The target is 4-hydroxybenzoyl-CoA reductase subunit gamma.

Target sequence: MSIKTKPMTLTINNKPYGPIDVPEGLMMIDFLHEYVYLTGSRLGCGQGICHACVAIVDNPSGTSEEVRTCITGAHFFNGKKVRTVEGHAKVDEQGEVVELSPIQQSFLDHYSFQCGYCTPGFVNAATIFVEKLKREPIAREDLEGAISHALENHICRCTGYVRYYEAVRDVVLKTPGLLKEAVK

Starting minibinder sequence: SKKRYRRLAKKALREYIYKFKRTKKAKEKDEIRIYYTELIFSLIKEIGEDDPDAKEVMRKAEKIYLTQLPPQ

The two are predicted to dock like this:
């Protein structure tokens, strides 16, 4: 019995991949894990509920969205720009971490995780949230609700949610231009 | 003794980084992360979380979870 495949080309973390012959029914998380060996997206529930599996898709418009890779086929990502947790830090020529992103550094400084299973999903959610604020600053009084909304679909079994929330808040308050200037 | 636990924690971290770099399959990599996280946390508990060596080991281990990449 032969498995039908189609060629697939995409960009992941600013690196081109493909053409690669990929089974038509393969889920994106299995593609990431087994074809390109990017293991940071985590298979949690497998049913799209916990969001541990999310990756970022960057649209030509300049917007970004989370996509749950455990329930989305790999071929959906053909021709797309994708980011995974591995793509946020600066690395050296051997692929070893030289510098954390501002979100990752704040998560480290706030001890925002215990077991780390949920961490890649929270990093991705927080990353695109801050990027959205750079495009569309919000009023200071709206910040706490906006952070909660950005993170609310991610499940943390190790009770790290409050620390992730605080770490994101700290990044926003310390980064110029993410909040509208105070009025009167 | 705490001296022994400091040595074991540093060794566990080196072992973790080594195995993390060489393991490609996601399930096996998850097993490595779980095993070494539990081992390192138990050793840190014996040393004390305020110990400078314990903090350094913990911070390097945490970078792996934050990035899913090996630290320098």
């Amino acid at each position: 019995m032969s498995i039908k495949t189609k060629p697939m080309t995409l960009t992941i973390n600013n690196k081109p991949y493909g053409p690669i012959d990929v089974p038509e029914g393969l889920m994106m998380i299995d593609f990431l894990h087994e074809y390109v060996y990017l293991t940071g997206s985590r298979l949690g529930c497998g049913q799209g509920i916990c969001h541990a599996c999310v990756a970022i898709v960057d649209n030509p418009s300049g917007t970004s969205e989370e996509v749950r890779t455990c329930i989305t086929g790999a071929h959906f990502f053909n021709g797309k720009k994708v980011r995974t947790v591995e793509g946020h830090a600066k690395v050296d020529e051997q692929g070893e971490v030289v510098e954390l992103s501002p979100i990752q550094q704040s998560f480290l400084d706030h001890y925002s995780f215990q077991c780390g299973y949920c961490t890649p999903g929270f990093v991705n959610a927080a990353t695109i949230f801050v990027e959205k604020l750079k495009r569309e600053p919000i009023a200071r009084e709206d910040l706490e609700g906006a952070i909660s909304h950005a993170l609310e679909n991610h499940i943390c079994r190790c009770t790290g949610y409050v620390r992730y929330y605080e770490a994101v808040r700290d990044v926003v308050l310390k980064t110029p231009g993410l909040l509208k200037e105070a009025v009167k | 003794s705490k001296k022994r636990y400091r040595r074991l924690a540093k060794k566990a971290l080196r072992e973790y980084i080594y195995k993390f770099k060489r393991t490609k399959k996601a399930k096996e990599k998850d097993e490595i992360r779980i095993y070494y996280t539990e081992l390192i946390f138990s050793l840190i508990k014996e040393i004390g979380e305020d110990d400078p060596d314990a903090k350094e080991v913990m911070r390097k281990a945490e970078k792996i979870y934050l990035t899913q990449l090996p630290p320098q």

All structures and binding effects described here come from computation, and none has been measured.

Does the Y65I mutant retain less affinity for the target than the starting design?

No, it is predicted to hold more. In the binder's third helix, Tyr65 lies against the target's Phe113, Cys115 and Gly116. Ile65 keeps Phe113 and Gly116 but trades Cys115 for Thr119, suggesting that a compact, branched hydrophobic side chain fits here better than a ring. This mutant becomes the baseline, the design on which further changes are made.

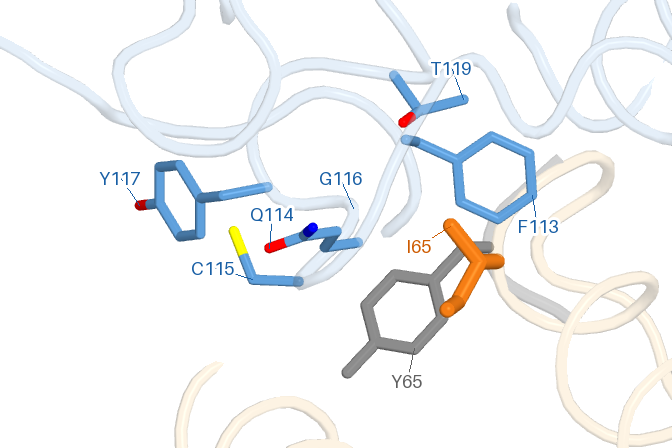
Y65I near Phe113, Cys115, Gly116 and Thr119, with the old side chain gray, the new one orange and the target's residues blue. Dashes in these pictures mark polar contacts in a single prediction; only those that persist from model to model count as bonds in the text.

How would binding shift if the binder took on R33M?

It would probably not shift, by the prediction, so the baseline stands. Arg33, in the binder's second helix, rests against the like-charged target residue Arg42 and hydrogen-bonds to the backbone of the target's Cys115. Methionine still touches Arg42 and removes the repulsion, but it gives up the hydrogen bond. The two effects may cancel.

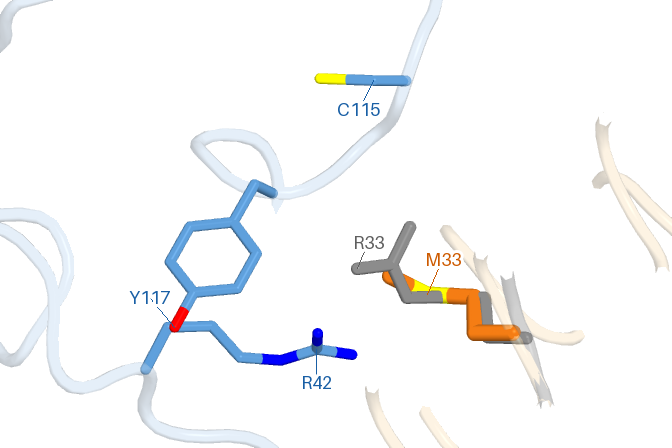
R33M beside the target's Arg42, Cys115 and Tyr117.

What does Q68H do to binding?

Nothing notable; predicted binding holds steady, and the change is dropped. Gln68, in the loop after the binder's third helix, touches the target's Gly40, Val85 and Glu86 and hydrogen-bonds to Arg42. Histidine leaves Val85 and Arg42, bonding instead to Thr39 and the Gly40 backbone. Elsewhere, binder Lys29 loses touch with target Thr39, and binder Arg59 loses its salt bridge to target Asp109. Gains and losses appear to balance.

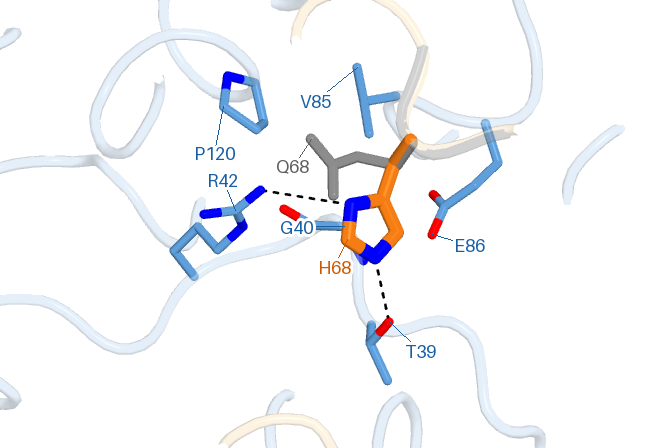
Q68H among the target's Thr39, Gly40, Arg42, Val85 and Glu86.

Suppose someone swaps in I65F. Is that an upgrade for binding?

No, it is a predicted downgrade. Phenylalanine returns to the target contacts that tyrosine makes, Phe113, Cys115 and Gly116, and gives up Thr119. Since both aromatic residues trail isoleucine, the drawback seems to be the ring itself more than tyrosine's hydroxyl. The binder keeps Ile65.

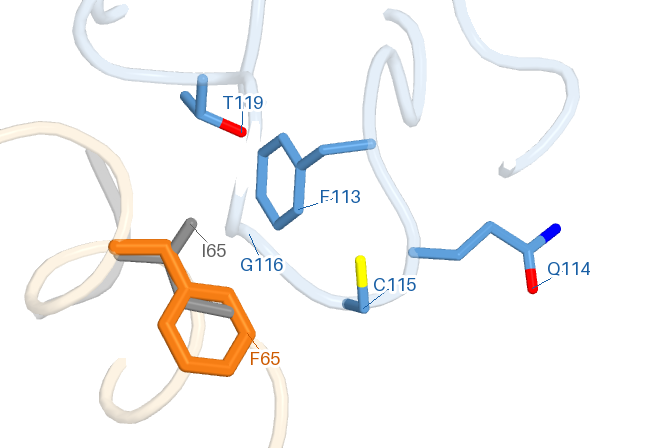
I65F with the target's Phe113, Cys115, Gly116 and Thr119.

Does Q68N reduce the binder's affinity for the target?

No, it raises the computed affinity. Asparagine is one carbon shorter than glutamine and no longer engages the target's Arg42 or Val85. It stays against Gly40 and Glu86 and now hydrogen-bonds to both Thr39 and Glu86. Histidine also bonds to Thr39 without benefit, so the gain may come from placing a small, neutral donor by the acidic Glu86. Asn68 joins Ile65 in the baseline.

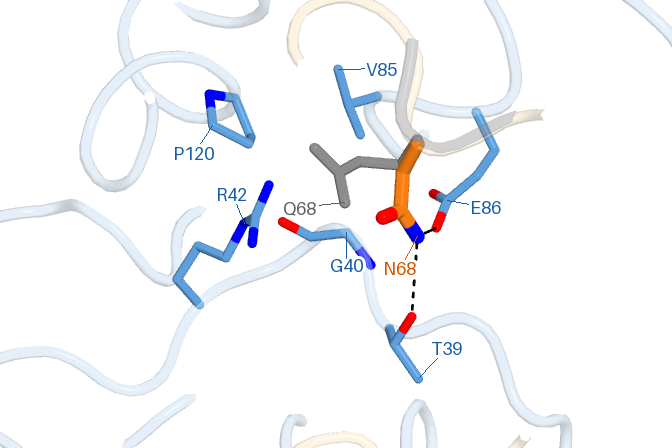
Q68N amid the target's Thr39, Gly40, Arg42 and Glu86.

Does the L69F mutant retain less affinity than the baseline?

Yes, it is predicted to retain far less, and it is set aside. Leu69, in the binder's tail loop, sits against the target's Glu86 and Val97. Phenylalanine keeps both and adds Val91, but its bulk seems to disturb the wider fit. Binder Lys21 loses its salt bridge to target Glu96, binder Pro70 comes off that same glutamate, and binder Lys24 leaves target Tyr37. New contacts from the binder's Lys63 and Gln72 apparently cannot compensate.

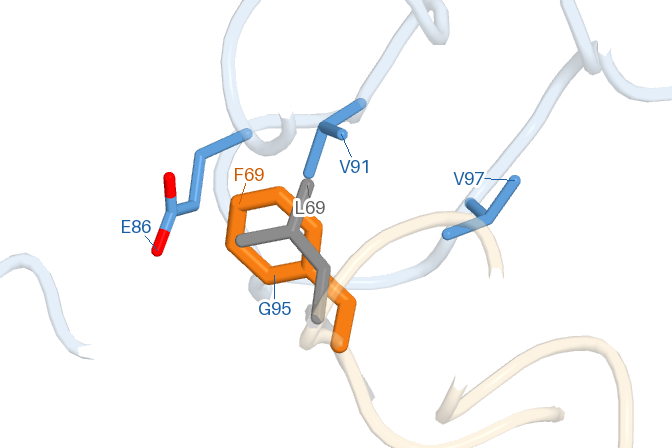
L69F next to the target's Glu86, Val91 and Val97.

How would binding shift with L69V?

It would likely weaken, and the computed drop is large. Valine touches the target's Glu86 and Val97 as leucine does, yet the binder's neighboring Pro70 loses its backbone hydrogen bond with Val97 and its contact with target Glu96. The salt bridge from binder Lys21 to Glu96 also goes, although the binder's Asn68 and Gln72 gain hydrogen bonds. With both a larger and a smaller residue faring badly, leucine's shape probably holds the tail in position. Leu69 stays.

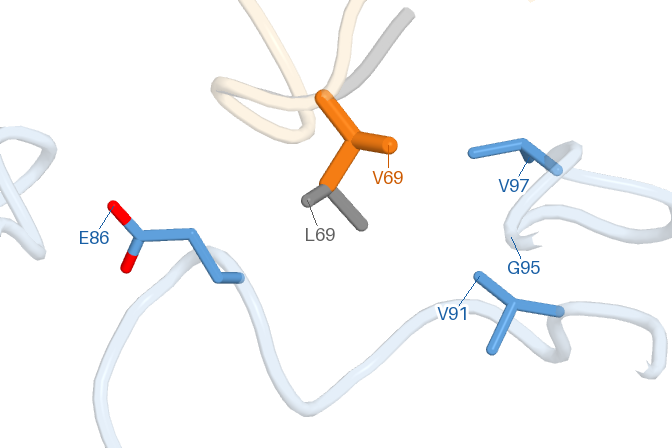
L69V alongside the target's Glu86, Val91 and Val97.

What does T67F do to binding?

It greatly weakens modelled binding, so the baseline keeps Thr67. This threonine ends the binder's third helix and touches the target's Val97. Phenylalanine reaches instead to Val85, Leu100, Gln104 and Val123. That mostly hydrophobic setting looks suitable, and some contacts appear elsewhere, but binder Arg33 loses target Arg42 and Cys115, while binder Lys63 loses target Leu100. The ring may find room only by shifting the binder out of place.

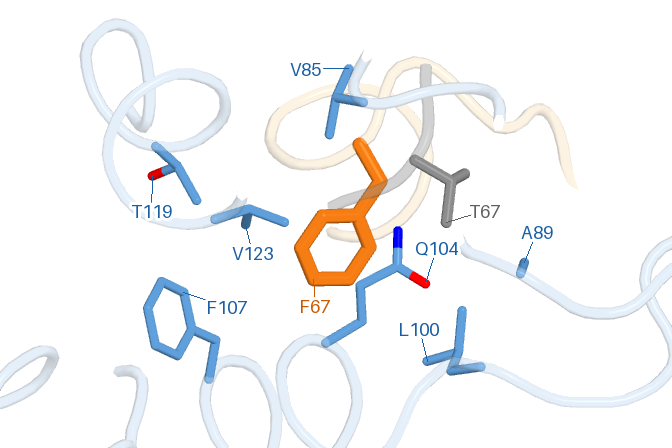
T67F among the target's Val85, Leu100, Gln104 and Val123.

Suppose N68D goes in. Is that an upgrade?

No, the prediction is a downgrade, and the binder keeps Asn68. Aspartate retains the hydrogen bond to the target's Thr39, adds one to the Gly40 backbone and forms a salt bridge with Arg42. However, it replaces the bond to Glu86 with a close approach of two negative charges, which plausibly outweighs those gains. Other contacts rearrange too, with binder Lys21 losing its salt bridge to target Glu96 and binder Thr67 leaving target Val97.

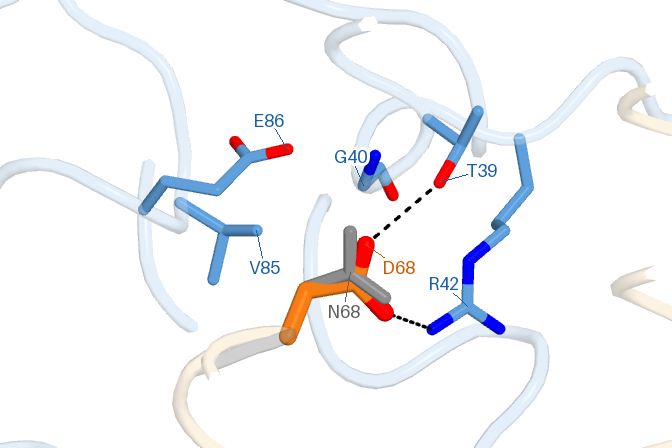
N68D with the target's Thr39, Gly40, Arg42 and Glu86.

Does M58F reduce the binder's affinity?

No, it leaves the predicted affinity about as it is. Met58, earlier in the binder's third helix, makes no lasting contact with the target. Phenylalanine reaches the target's Leu108, but this hydrophobic contact may be too peripheral to matter. The baseline is unchanged.

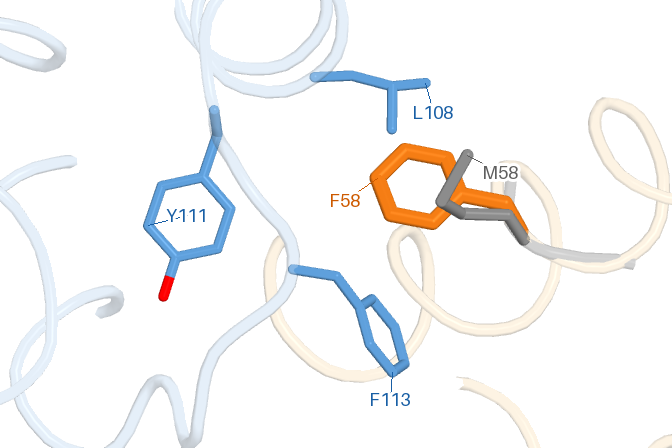
M58F near the target's Leu108, Tyr111 and Phe113.

Does the M58V mutant hold less affinity than the baseline?

No, it is expected to hold about the same. Valine, like methionine, finds no consistent partner on the target, so shortening this side chain presumably costs little. Binder Phe41 picks up a contact with target Phe113, with no evident benefit. Met58 remains.

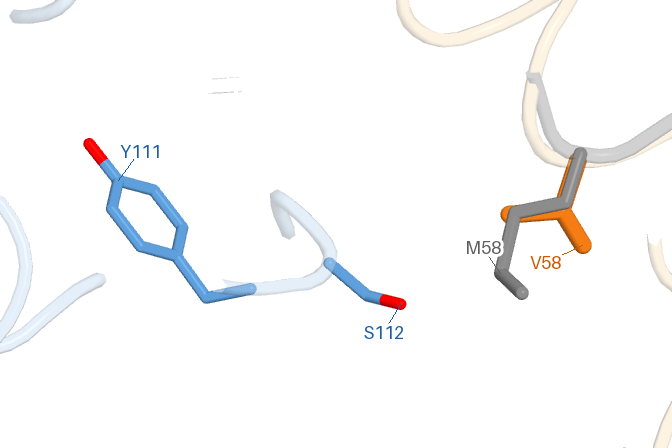
M58V shown with the target's Tyr111 and Ser112.

How would binding shift if the binder took on N68F?

It is predicted to weaken sharply. Whereas Asn68 hydrogen-bonds to the target's Thr39 and Glu86, this mutant cannot be placed reliably on the target, so there are no new contacts to interpret. A bulky ring unable to make those bonds is probably a poor match for the polar site. The change is dropped.

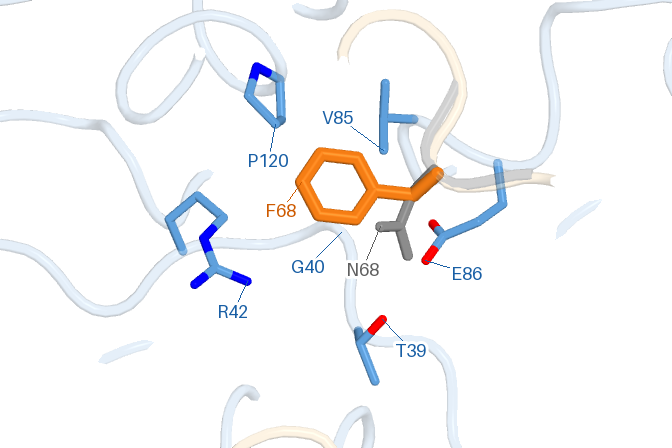
N68F with the target's Thr39, Gly40, Arg42 and Glu86.

What does T67H do to binding?

It weakens computed binding severely, and Thr67 stays. The mutant's bound arrangement is too uncertain to say what replaces threonine's contact with the target's Val97. Still, a polar ring and a nonpolar ring both do badly here, which suggests that size matters more than polarity.

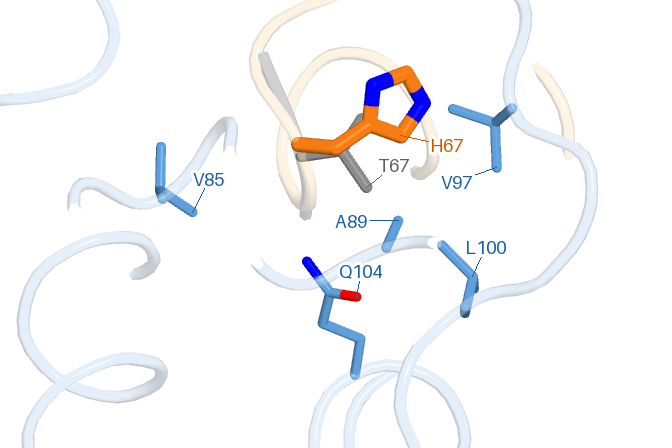
T67H shown with the target's Val85, Val97, Leu100 and Gln104.

Suppose someone swaps in M58W. Is that an upgrade for binding?

No, the prediction is more of a wash. Where methionine has no regular partner, even the large tryptophan only grazes the target's Tyr111. Valine, phenylalanine and tryptophan all perform much like methionine, so this binder position seems to lie outside the working interface. The baseline keeps Met58.

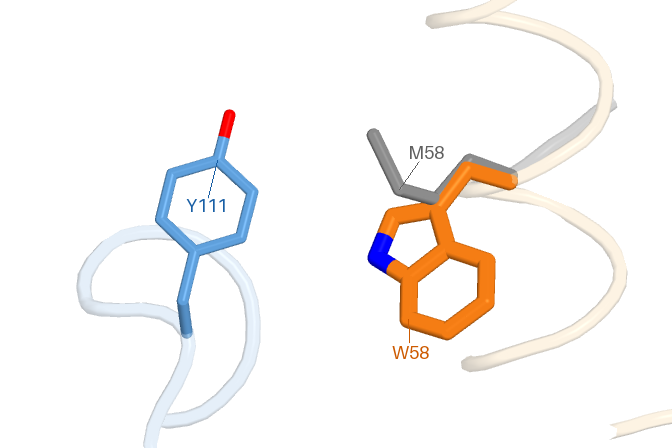
M58W near the target's Tyr111.

Does P70K reduce the binder's affinity for the target?

Yes, it reduces the modelled affinity. Pro70, in the binder's tail, leans on the target's Glu96 and shares a backbone hydrogen bond with Val97. Lysine preserves both and adds a salt bridge to Glu96, while binder Gln72 slips off that glutamate. These contacts do not clearly explain the decline. Proline's rigidity may shape the tail for binding, which could be worth more than a salt bridge from a flexible side chain. Pro70 is retained.

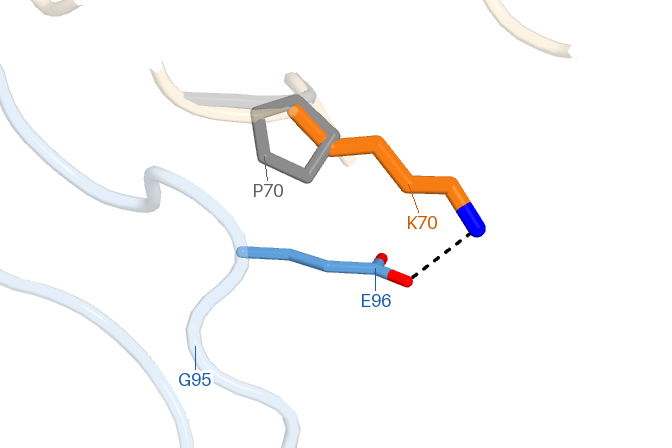
P70K beside the target's Gly95 and Glu96.

Does the L66M mutant retain less affinity than the baseline?

No, it is computed to retain about the same. Leu66, in the binder's third helix, nestles among the target's Gln104, Phe107, Leu108 and Phe113, and its backbone hydrogen-bonds to Gln104. Methionine keeps that bond along with Phe107 and Leu108, and trades the other packing for Tyr111 and Thr119. Binder Lys63 also gains contact with Leu108. The patch seems to accept either hydrophobic side chain, and Leu66 stays.

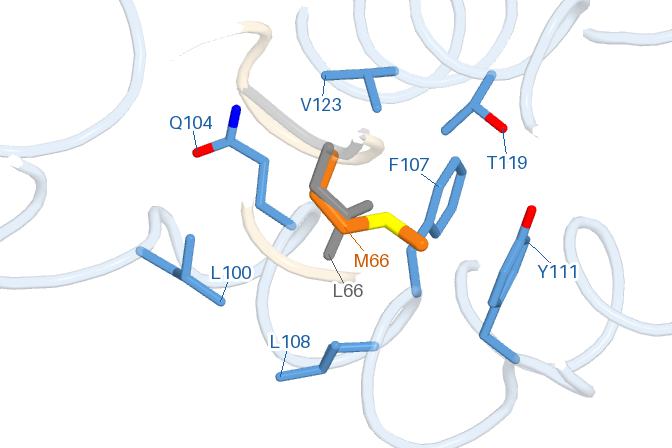
L66M among the target's Gln104, Phe107, Leu108, Tyr111 and Thr119.

How would binding shift if the binder took on K63I?

It would probably strengthen, according to the prediction. Lys63, in the binder's third helix, lies against the target's Leu100. Isoleucine holds that contact and adds Val97. An uncharged, branched side chain likely covers this nonpolar pair better than a flexible, charged one. The change is carried forward.

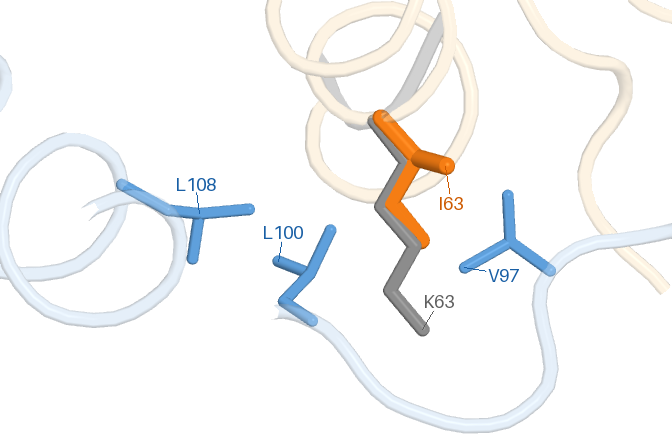
K63I next to the target's Val97, Leu100 and Leu108.

Which design comes out best overall?

The Y65I+Q68N+K63I mutant does. It is predicted to bind far better than the starting design, and its interface is modelled with confidence.

Final sequence: SKKRYRRLAKKALREYIYKFKRTKKAKEKDEIRIYYTELIFSLIKEIGEDDPDAKEVMRKAEIIILTNLPPQ

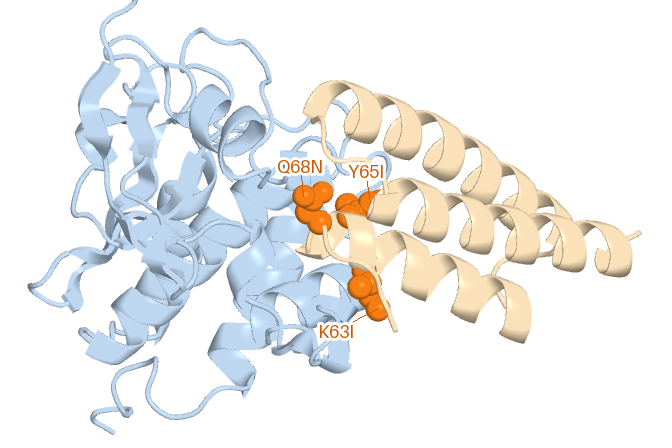
The whole final complex, with the target pale blue, the binder pale orange and the side chains changed by K63I, Y65I and Q68N as orange spheres.

What does this target want from a binder?

The predictions favor an interface carried by the end of the binder's third helix and the tail after it. On the helix, they favor aliphatic side chains: Ile63 against the target's Val97 and Leu100, Ile65 against its Phe113, Gly116 and Thr119, and leucine or methionine at position 66 against its Phe107 and Leu108. The small Thr67 does much better than either ring tried in its place.

In the tail, they favor Asn68, a short, neutral amide that hydrogen-bonds to the target's Thr39 and Glu86. The binder's Leu69 and Pro70 appear to keep its backbone paired with target Val97. Salt bridges from binder Lys21 to target Glu96 and from binder Asp30 to target Arg42 accompany this core, though no mutant tests them directly.

The predictions argue against aromatic rings at binder positions 65, 67 and 69, phenylalanine or a negative charge at 68, valine at 69 and lysine at 70, and they are indifferent to the changes tried at 33 and 58. Overall they favor side chains that match the size and polarity of their site, since an added contact can come at the cost of the surrounding fit.